A nanobody against a Death-on-curing protein, step by step

The starting design is a nanobody of 117 residues that sits against a largely helical face of the Death-on-curing protein from Trichococcus. Its CDR2 loop lies across the helices, while CDR3 runs alongside a neighbouring strand and loop. Every structure and binding outcome described here is a computer prediction, and none has been measured.

Target sequence: MNYLTEEQLIQINARIIQKFTPQEIIGVREKEGLNAVVEAPKATAFGEDAYPTIFDKAAVLLLGIAGKQLFQNANKRTAIAATDIFLHINGYTATWEHDEYIAFVMDVVQRSEETTNDFDELKQDTSAKLQEKYKTKN

Starting nanobody: QVQLQESGGGLVQPGGSLRLSCAASGFTIDSYAMRWYRQAPGEEREFVAFIYVFFDITNYADSVKGRFTISRDNGKNTLYLQMNSLKPEDTAVYFCVAVRRGGRESWGQGTQVTVSS

Residues are numbered sequentially along each chain, with no antibody numbering scheme applied. In CDR2, F50 rests against target H88 and I89, and Y52 hydrogen-bonds to target D84. Binder F54 lies against target R15, K19 and F20, while F55 and I57 cover a greasy patch around target I12 and I85. From CDR1, R35 hydrogen-bonds to the backbone of target H88. In CDR3, R101 forms a salt bridge with target D84, and G102 and G103 pair with the backbone of target A94.

All mutations are in the binder. Each step is compared with the baseline, the best design up to that point, and its mutations are carried forward only if it improves on that design.

The first step combines F50L and Y52H and is predicted to destabilize the complex. The variant has no reliable docked position, so its contacts cannot be read. Leucine offers less surface than phenylalanine to target H88 and I89, and histidine is shorter than the tyrosine that reached target D84. Either change could be responsible.

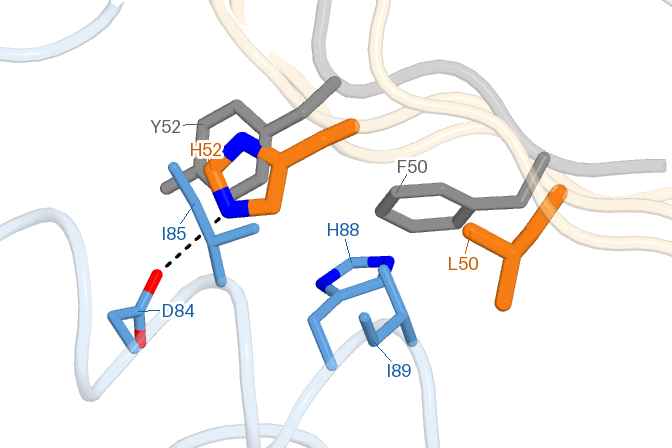
F50L and Y52H beside target D84, I85, H88 and I89, with old side chains in gray, new ones in orange and target residues in blue. Throughout, dashed lines are the polar contacts of just the one model drawn; some don't hold up in repeat predictions, and the text doesn't count them.

I57Q gives a poorer predicted binder. The isoleucine lies among target Q8, Q11, I12 and I85, whereas the glutamine variant cannot be placed with any certainty. A polar amide is probably a poor partner for the target's isoleucines, which cannot replace the hydrogen bonds it makes with water.

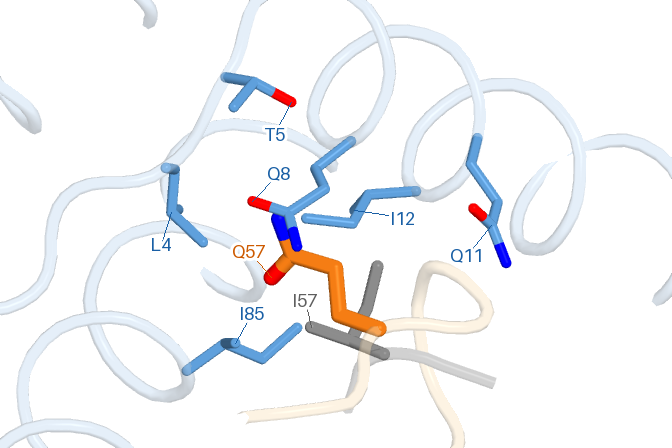
I57Q, laid onto the earlier design's pose, near target Q8, Q11, I12 and I85.

A33P, in CDR1, is predicted to stabilize the complex greatly. Alanine only grazes target H88, but the proline ring settles against it, and binder R35 gains a hydrogen bond to the backbone of target Y92. Proline may fill a small gap while also stiffening the loop. The gain comes even though binder Y52 loses its bond to target D84, I57 leaves target I85, and R101 lets go of the target W96 backbone. A33P joins the baseline.

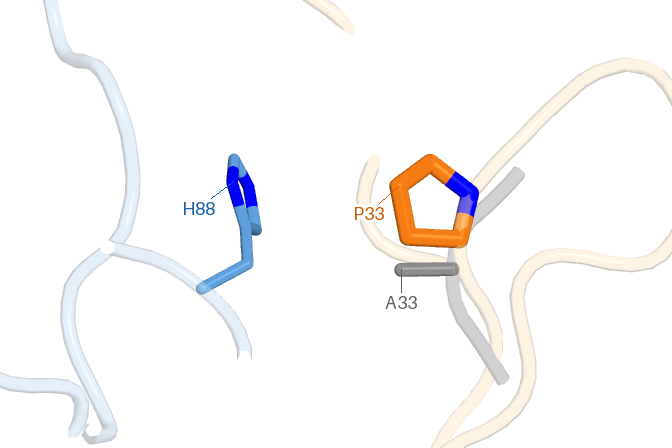
A33P next to target H88.

With P33I and N59L together, the design is a much poorer predicted binder. Isoleucine still touches target H88, and leucine keeps the asparagine's contacts with target N2 and I89. The visible losses lie elsewhere: binder R35 gives up its bonds to the backbone of target H88 and Y92, and V99 leaves target T93. This suggests a shift in how the nanobody sits, though neither mutation can be singled out.

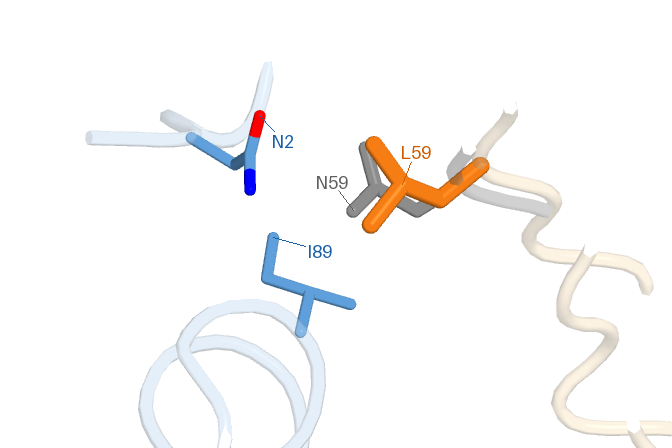
N59L with target N2 and I89.

F50W is predicted to destabilize the complex severely. Phenylalanine lies against target H88 and I89, and with tryptophan no dependable binding position emerges. Both are aromatic, so the likely difficulty is the size and shape of the larger ring system against this helix.

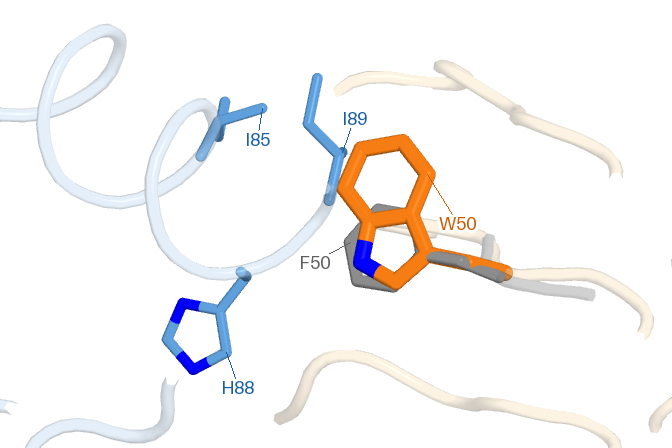
F50W near target I85, H88 and I89.

The next step pairs F54M with R101S and yields a better predicted binder. Methionine keeps the backbone hydrogen bond to target R15, while its flexible side chain moves from target R15 and K19 to K19 and F20. In CDR3, the arginine had by now only a faint contact with target E97 and H98. The much shorter serine hydrogen-bonds to E97 and to the H98 backbone. Binder D30 also gains a salt bridge with target K19, and I57 returns to target I85. The credit cannot be divided, and both mutations enter the baseline.

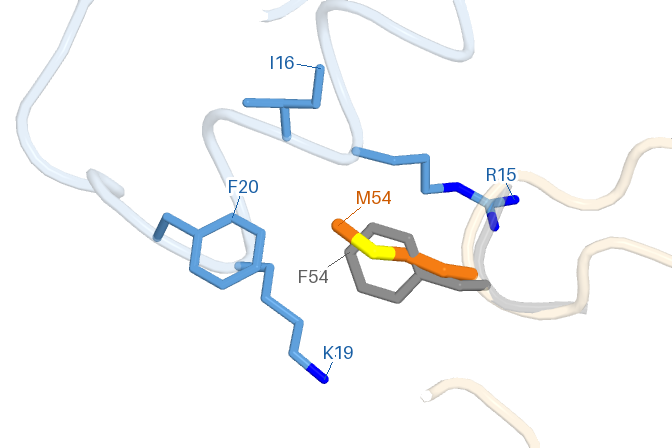
F54M among target R15, I16, K19 and F20.

Making I57V and S101P at once is predicted to destabilize the complex. Valine, a carbon smaller than isoleucine, holds on to target I85 but no longer reaches I12. Proline lacks a hydroxyl and a backbone NH, and merely brushes the target loop from W96 to H98 where serine made hydrogen bonds. Thinner hydrophobic contact and an altered CDR3 are both plausible causes.

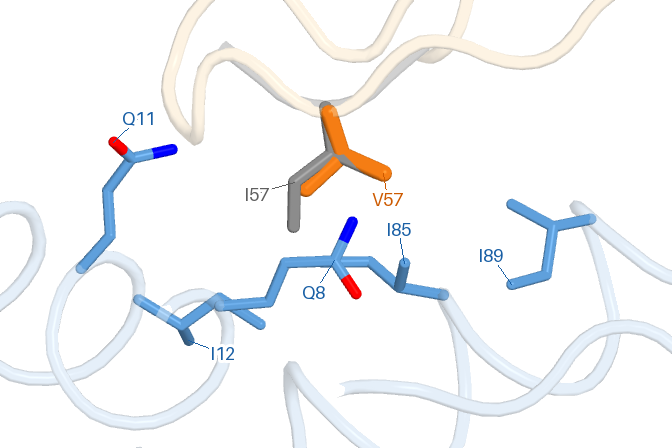
I57V with target Q8, Q11, I12, I85 and I89.

P33Y produces a far poorer predicted binder. Tyrosine touches more of the target than proline does, spreading from H88 to I85 and D84 and hydrogen-bonding to D84. However, binder R35 loses its bonds to target H88 and the Y92 backbone, and G102 loses its backbone pairing with target W96. The bulky ring seems to make its own contacts at the expense of others. Together with the isoleucine variant, this suggests that position 33 suits a compact residue.

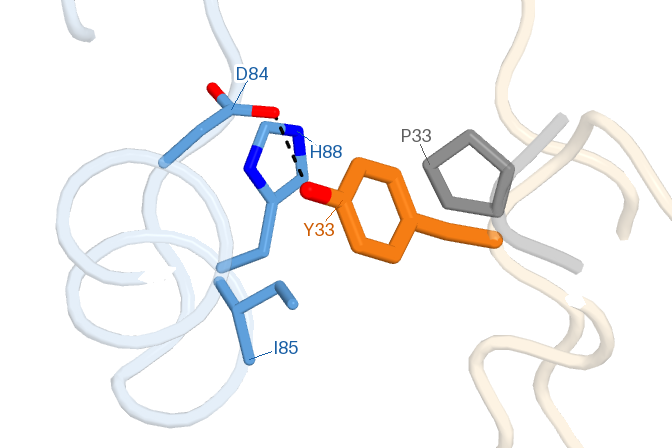
P33Y against target D84, I85 and H88.

Combining F50W with R104M is predicted to destabilize the complex sharply. The baseline has F50 against target H88 and I89 and a salt bridge from R104 to target E97, while the variant finds no convincing placement. Uncharged methionine cannot form that bridge. Yet F50W alone already had a similar effect, so this step says little about position 104.

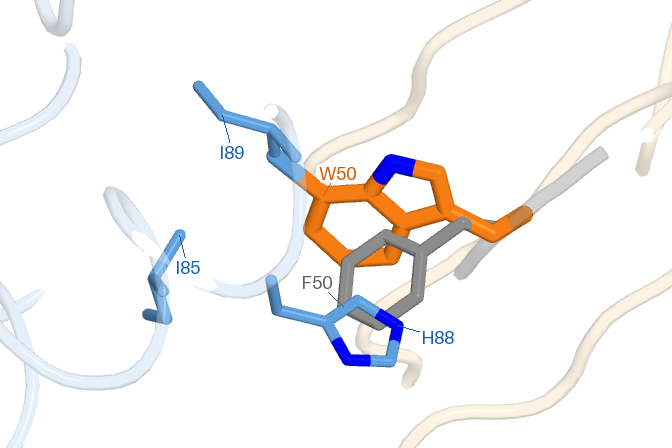
F50W alongside target I85, H88 and I89.

V99Y, in CDR3, is predicted to stabilize the complex. Tyrosine retains the valine's contacts with target H88 and T93 and extends to K137. An aromatic ring makes a good surface for the hydrocarbon stem of a lysine, and this added reach probably accounts for the gain. It comes despite binder G103 losing its backbone bond to target A94 and F55 losing touch with target R15. The baseline now includes V99Y.

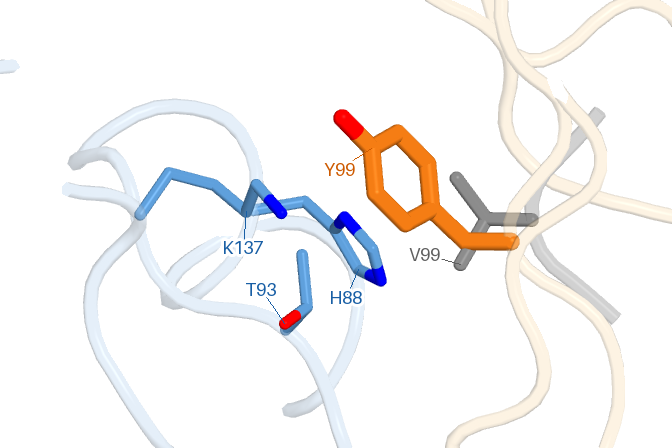
V99Y with target H88, T93 and K137.

G103V makes a much poorer predicted binder. Glycine only skims target A94, T95 and W96, whereas valine presses against T95, and no contact is seen to be lost. The contacts therefore do not explain the result. One possibility is that CDR3 needs a backbone shape here that glycine adopts easily and a branched residue resists.

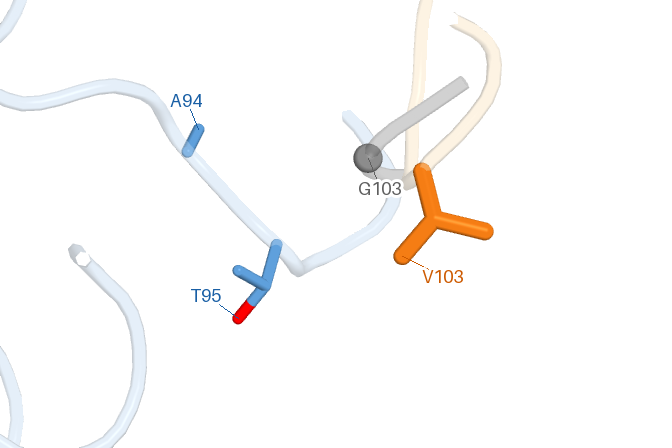
G103V beside target A94 and T95.

S101G leaves the predicted stability of the complex about the same, and serine stays. The hydrogen bonds to target E97 and the H98 backbone disappear, leaving glycine in faint contact with target W96 and E97, and binder Y99 slips off target K137. The serine's bonds thus appear dispensable, perhaps because water can satisfy the same groups. That is a reason for caution in crediting them for the earlier gain, or blaming their loss for the S101P result.

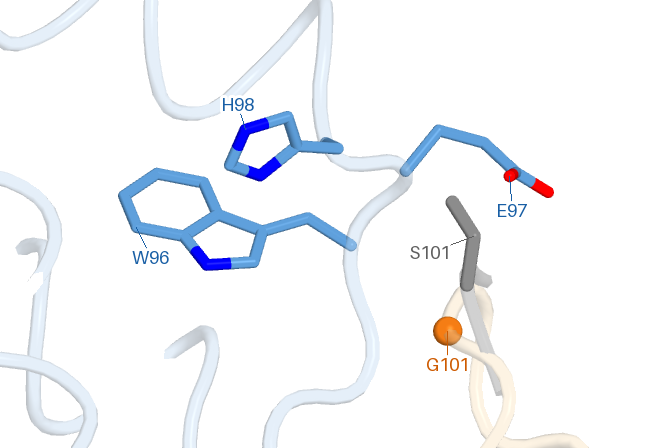
S101G near target W96, E97 and H98.

F55I is predicted to destabilize the complex substantially. Phenylalanine spans two target helices, touching I12 and I16 on one and A81 and I85 on the other. Isoleucine stays with the first helix, at I12, R15 and I16, and the backbone bonds from binder positions 55 and 56 to target Q11 are lost. So is the salt bridge from binder D30 to target K19. Being hydrophobic is apparently not enough without the reach to span both helices.

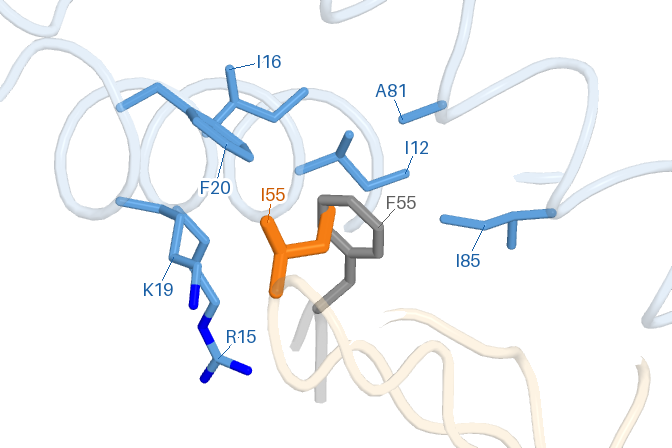
F55I among target I12, R15, I16, A81 and I85.

The variant carrying N59D and G103S is a far poorer predicted binder. Aspartate largely withdraws from target I89, a nonpolar neighbour ill suited to a charge. Serine, like the glycine before it, makes only glancing contact around target A94 and T95. Binder R35 loses its bond to the target Y92 backbone, and D56 its salt bridge with target R15. Either mutation could contribute, although the outcome fits a preference for glycine at 103.

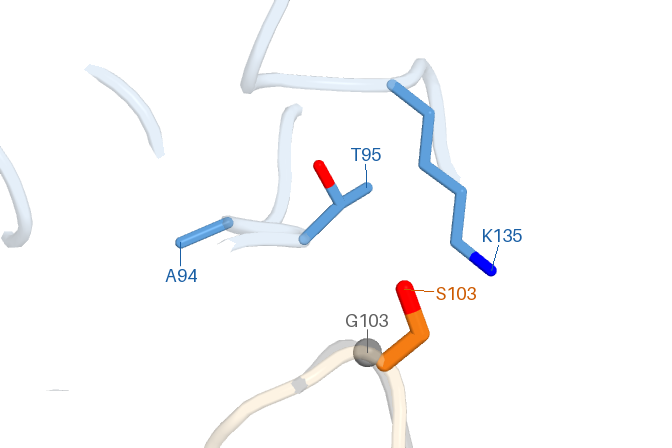
G103S with target A94, T95 and K135.

Y99R is predicted to destabilize the complex strongly. Arginine still reaches target T93 and K137 but gives up the tyrosine's contact with H88, and it puts a positive charge beside that lysine. Binder R35 also loses its bonds to the backbone of target H88 and Y92. Since both valine and tyrosine touch H88, this position appears to favor an uncharged side chain that can lie against the histidine.

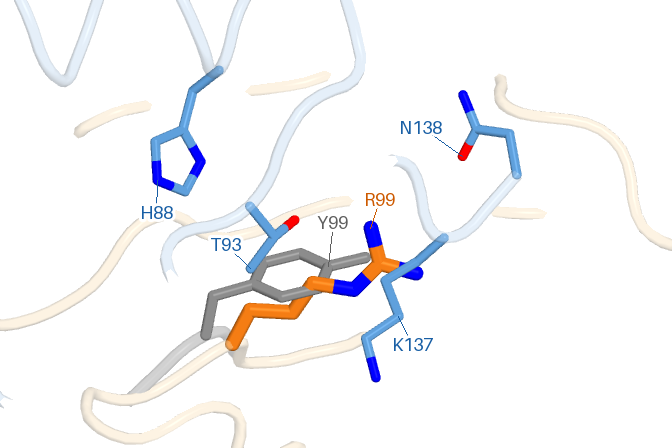
Y99R near target H88, T93, K137 and N138.

F50L and G103L together give a much poorer predicted binder. Leucine at 50 keeps target H88 but loses I89, and leucine at 103 leans on target T95, as valine did. Binder Y52 gains hydrogen bonds to target D84 and H88, while R35 loses its bonds to target H88 and Y92. Reduced coverage of the helix and the loss of glycine may both matter, and this pairing cannot separate them.

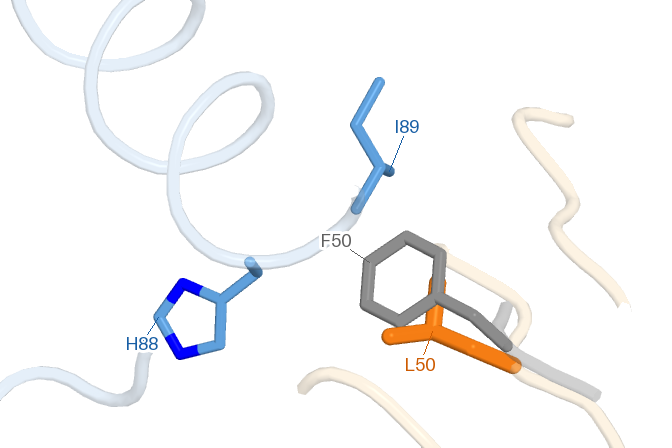
F50L beside target H88 and I89.

F55G is predicted to destabilize the complex greatly. Without a side chain, position 55 abandons target I12, I16, A81 and I85 and keeps no lasting contact at all. Neighbouring M54 loses its backbone bond to target R15 and its contact with F20, and binder D30 parts from target K19. As with F55I, the result suggests that the phenylalanine ring holds this part of CDR2 in place.

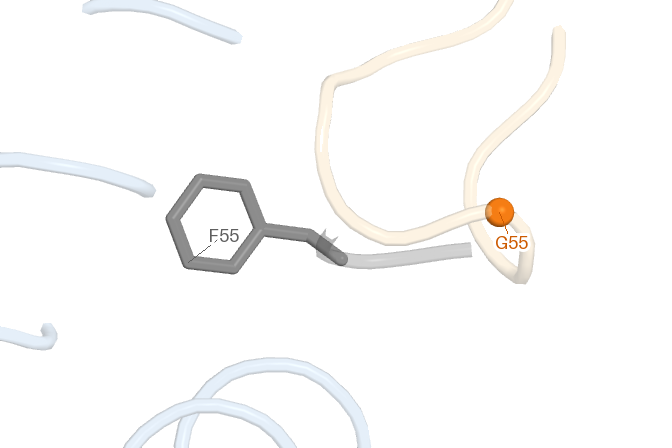
F55G, with the old binder laid onto the new pose and no target residue near enough to draw.

The best design overall carries A33P, F54M, V99Y and R101S. It is a far better predicted binder than the starting nanobody, and its interface is modelled with confidence.

Final nanobody: QVQLQESGGGLVQPGGSLRLSCAASGFTIDSYPMRWYRQAPGEEREFVAFIYVMFDITNYADSVKGRFTISRDNGKNTLYLQMNSLKPEDTAVYFCVAYRSGGRESWGQGTQVTVSS

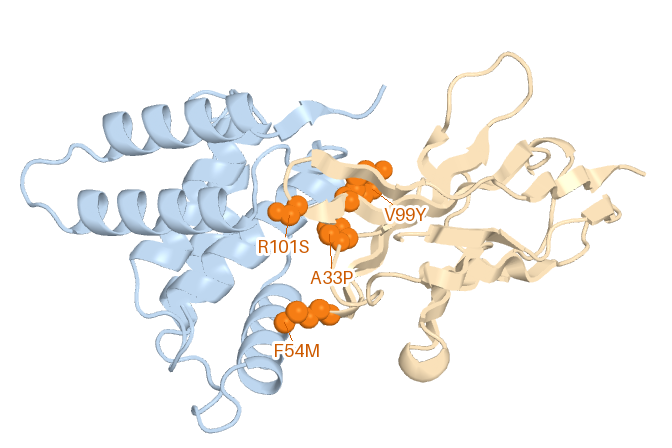
The whole final complex, with the target in pale blue, the binder in pale orange and the side chains that differ from the start as orange spheres.

The predictions favor a binder that covers two neighbouring patches of this target with closely fitting side chains. The first is the hydrophobic surface formed by target I12, I16, A81 and I85. It is best served by phenylalanine at binder position 55, spanning the helices, and isoleucine at 57. Methionine at 54 suits the edge by target K19 and F20, although it was only tested together with R101S.

The second patch centres on target H88. Here the predictions favor a compact proline at binder position 33, phenylalanine at 50 reaching to target I89, and tyrosine at 99 extending over target T93 to K137. Binder R35 was never mutated, but its bonds to the backbone of target H88 and Y92 disappear in several of the poorest predicted binders and seem worth preserving. Further along CDR3, glycine is preferred at 103, while serine and glycine do about equally well at 101.

The changes to avoid, on these predictions, are bulky rings at 33 and 50, a smaller side chain at 55, a polar one at 57, a positive charge at 99 and added bulk at 103. An extra contact is no guarantee of progress: the hydrogen bond from binder Y52 to target D84 reappears in several much poorer predicted binders and is absent from the best.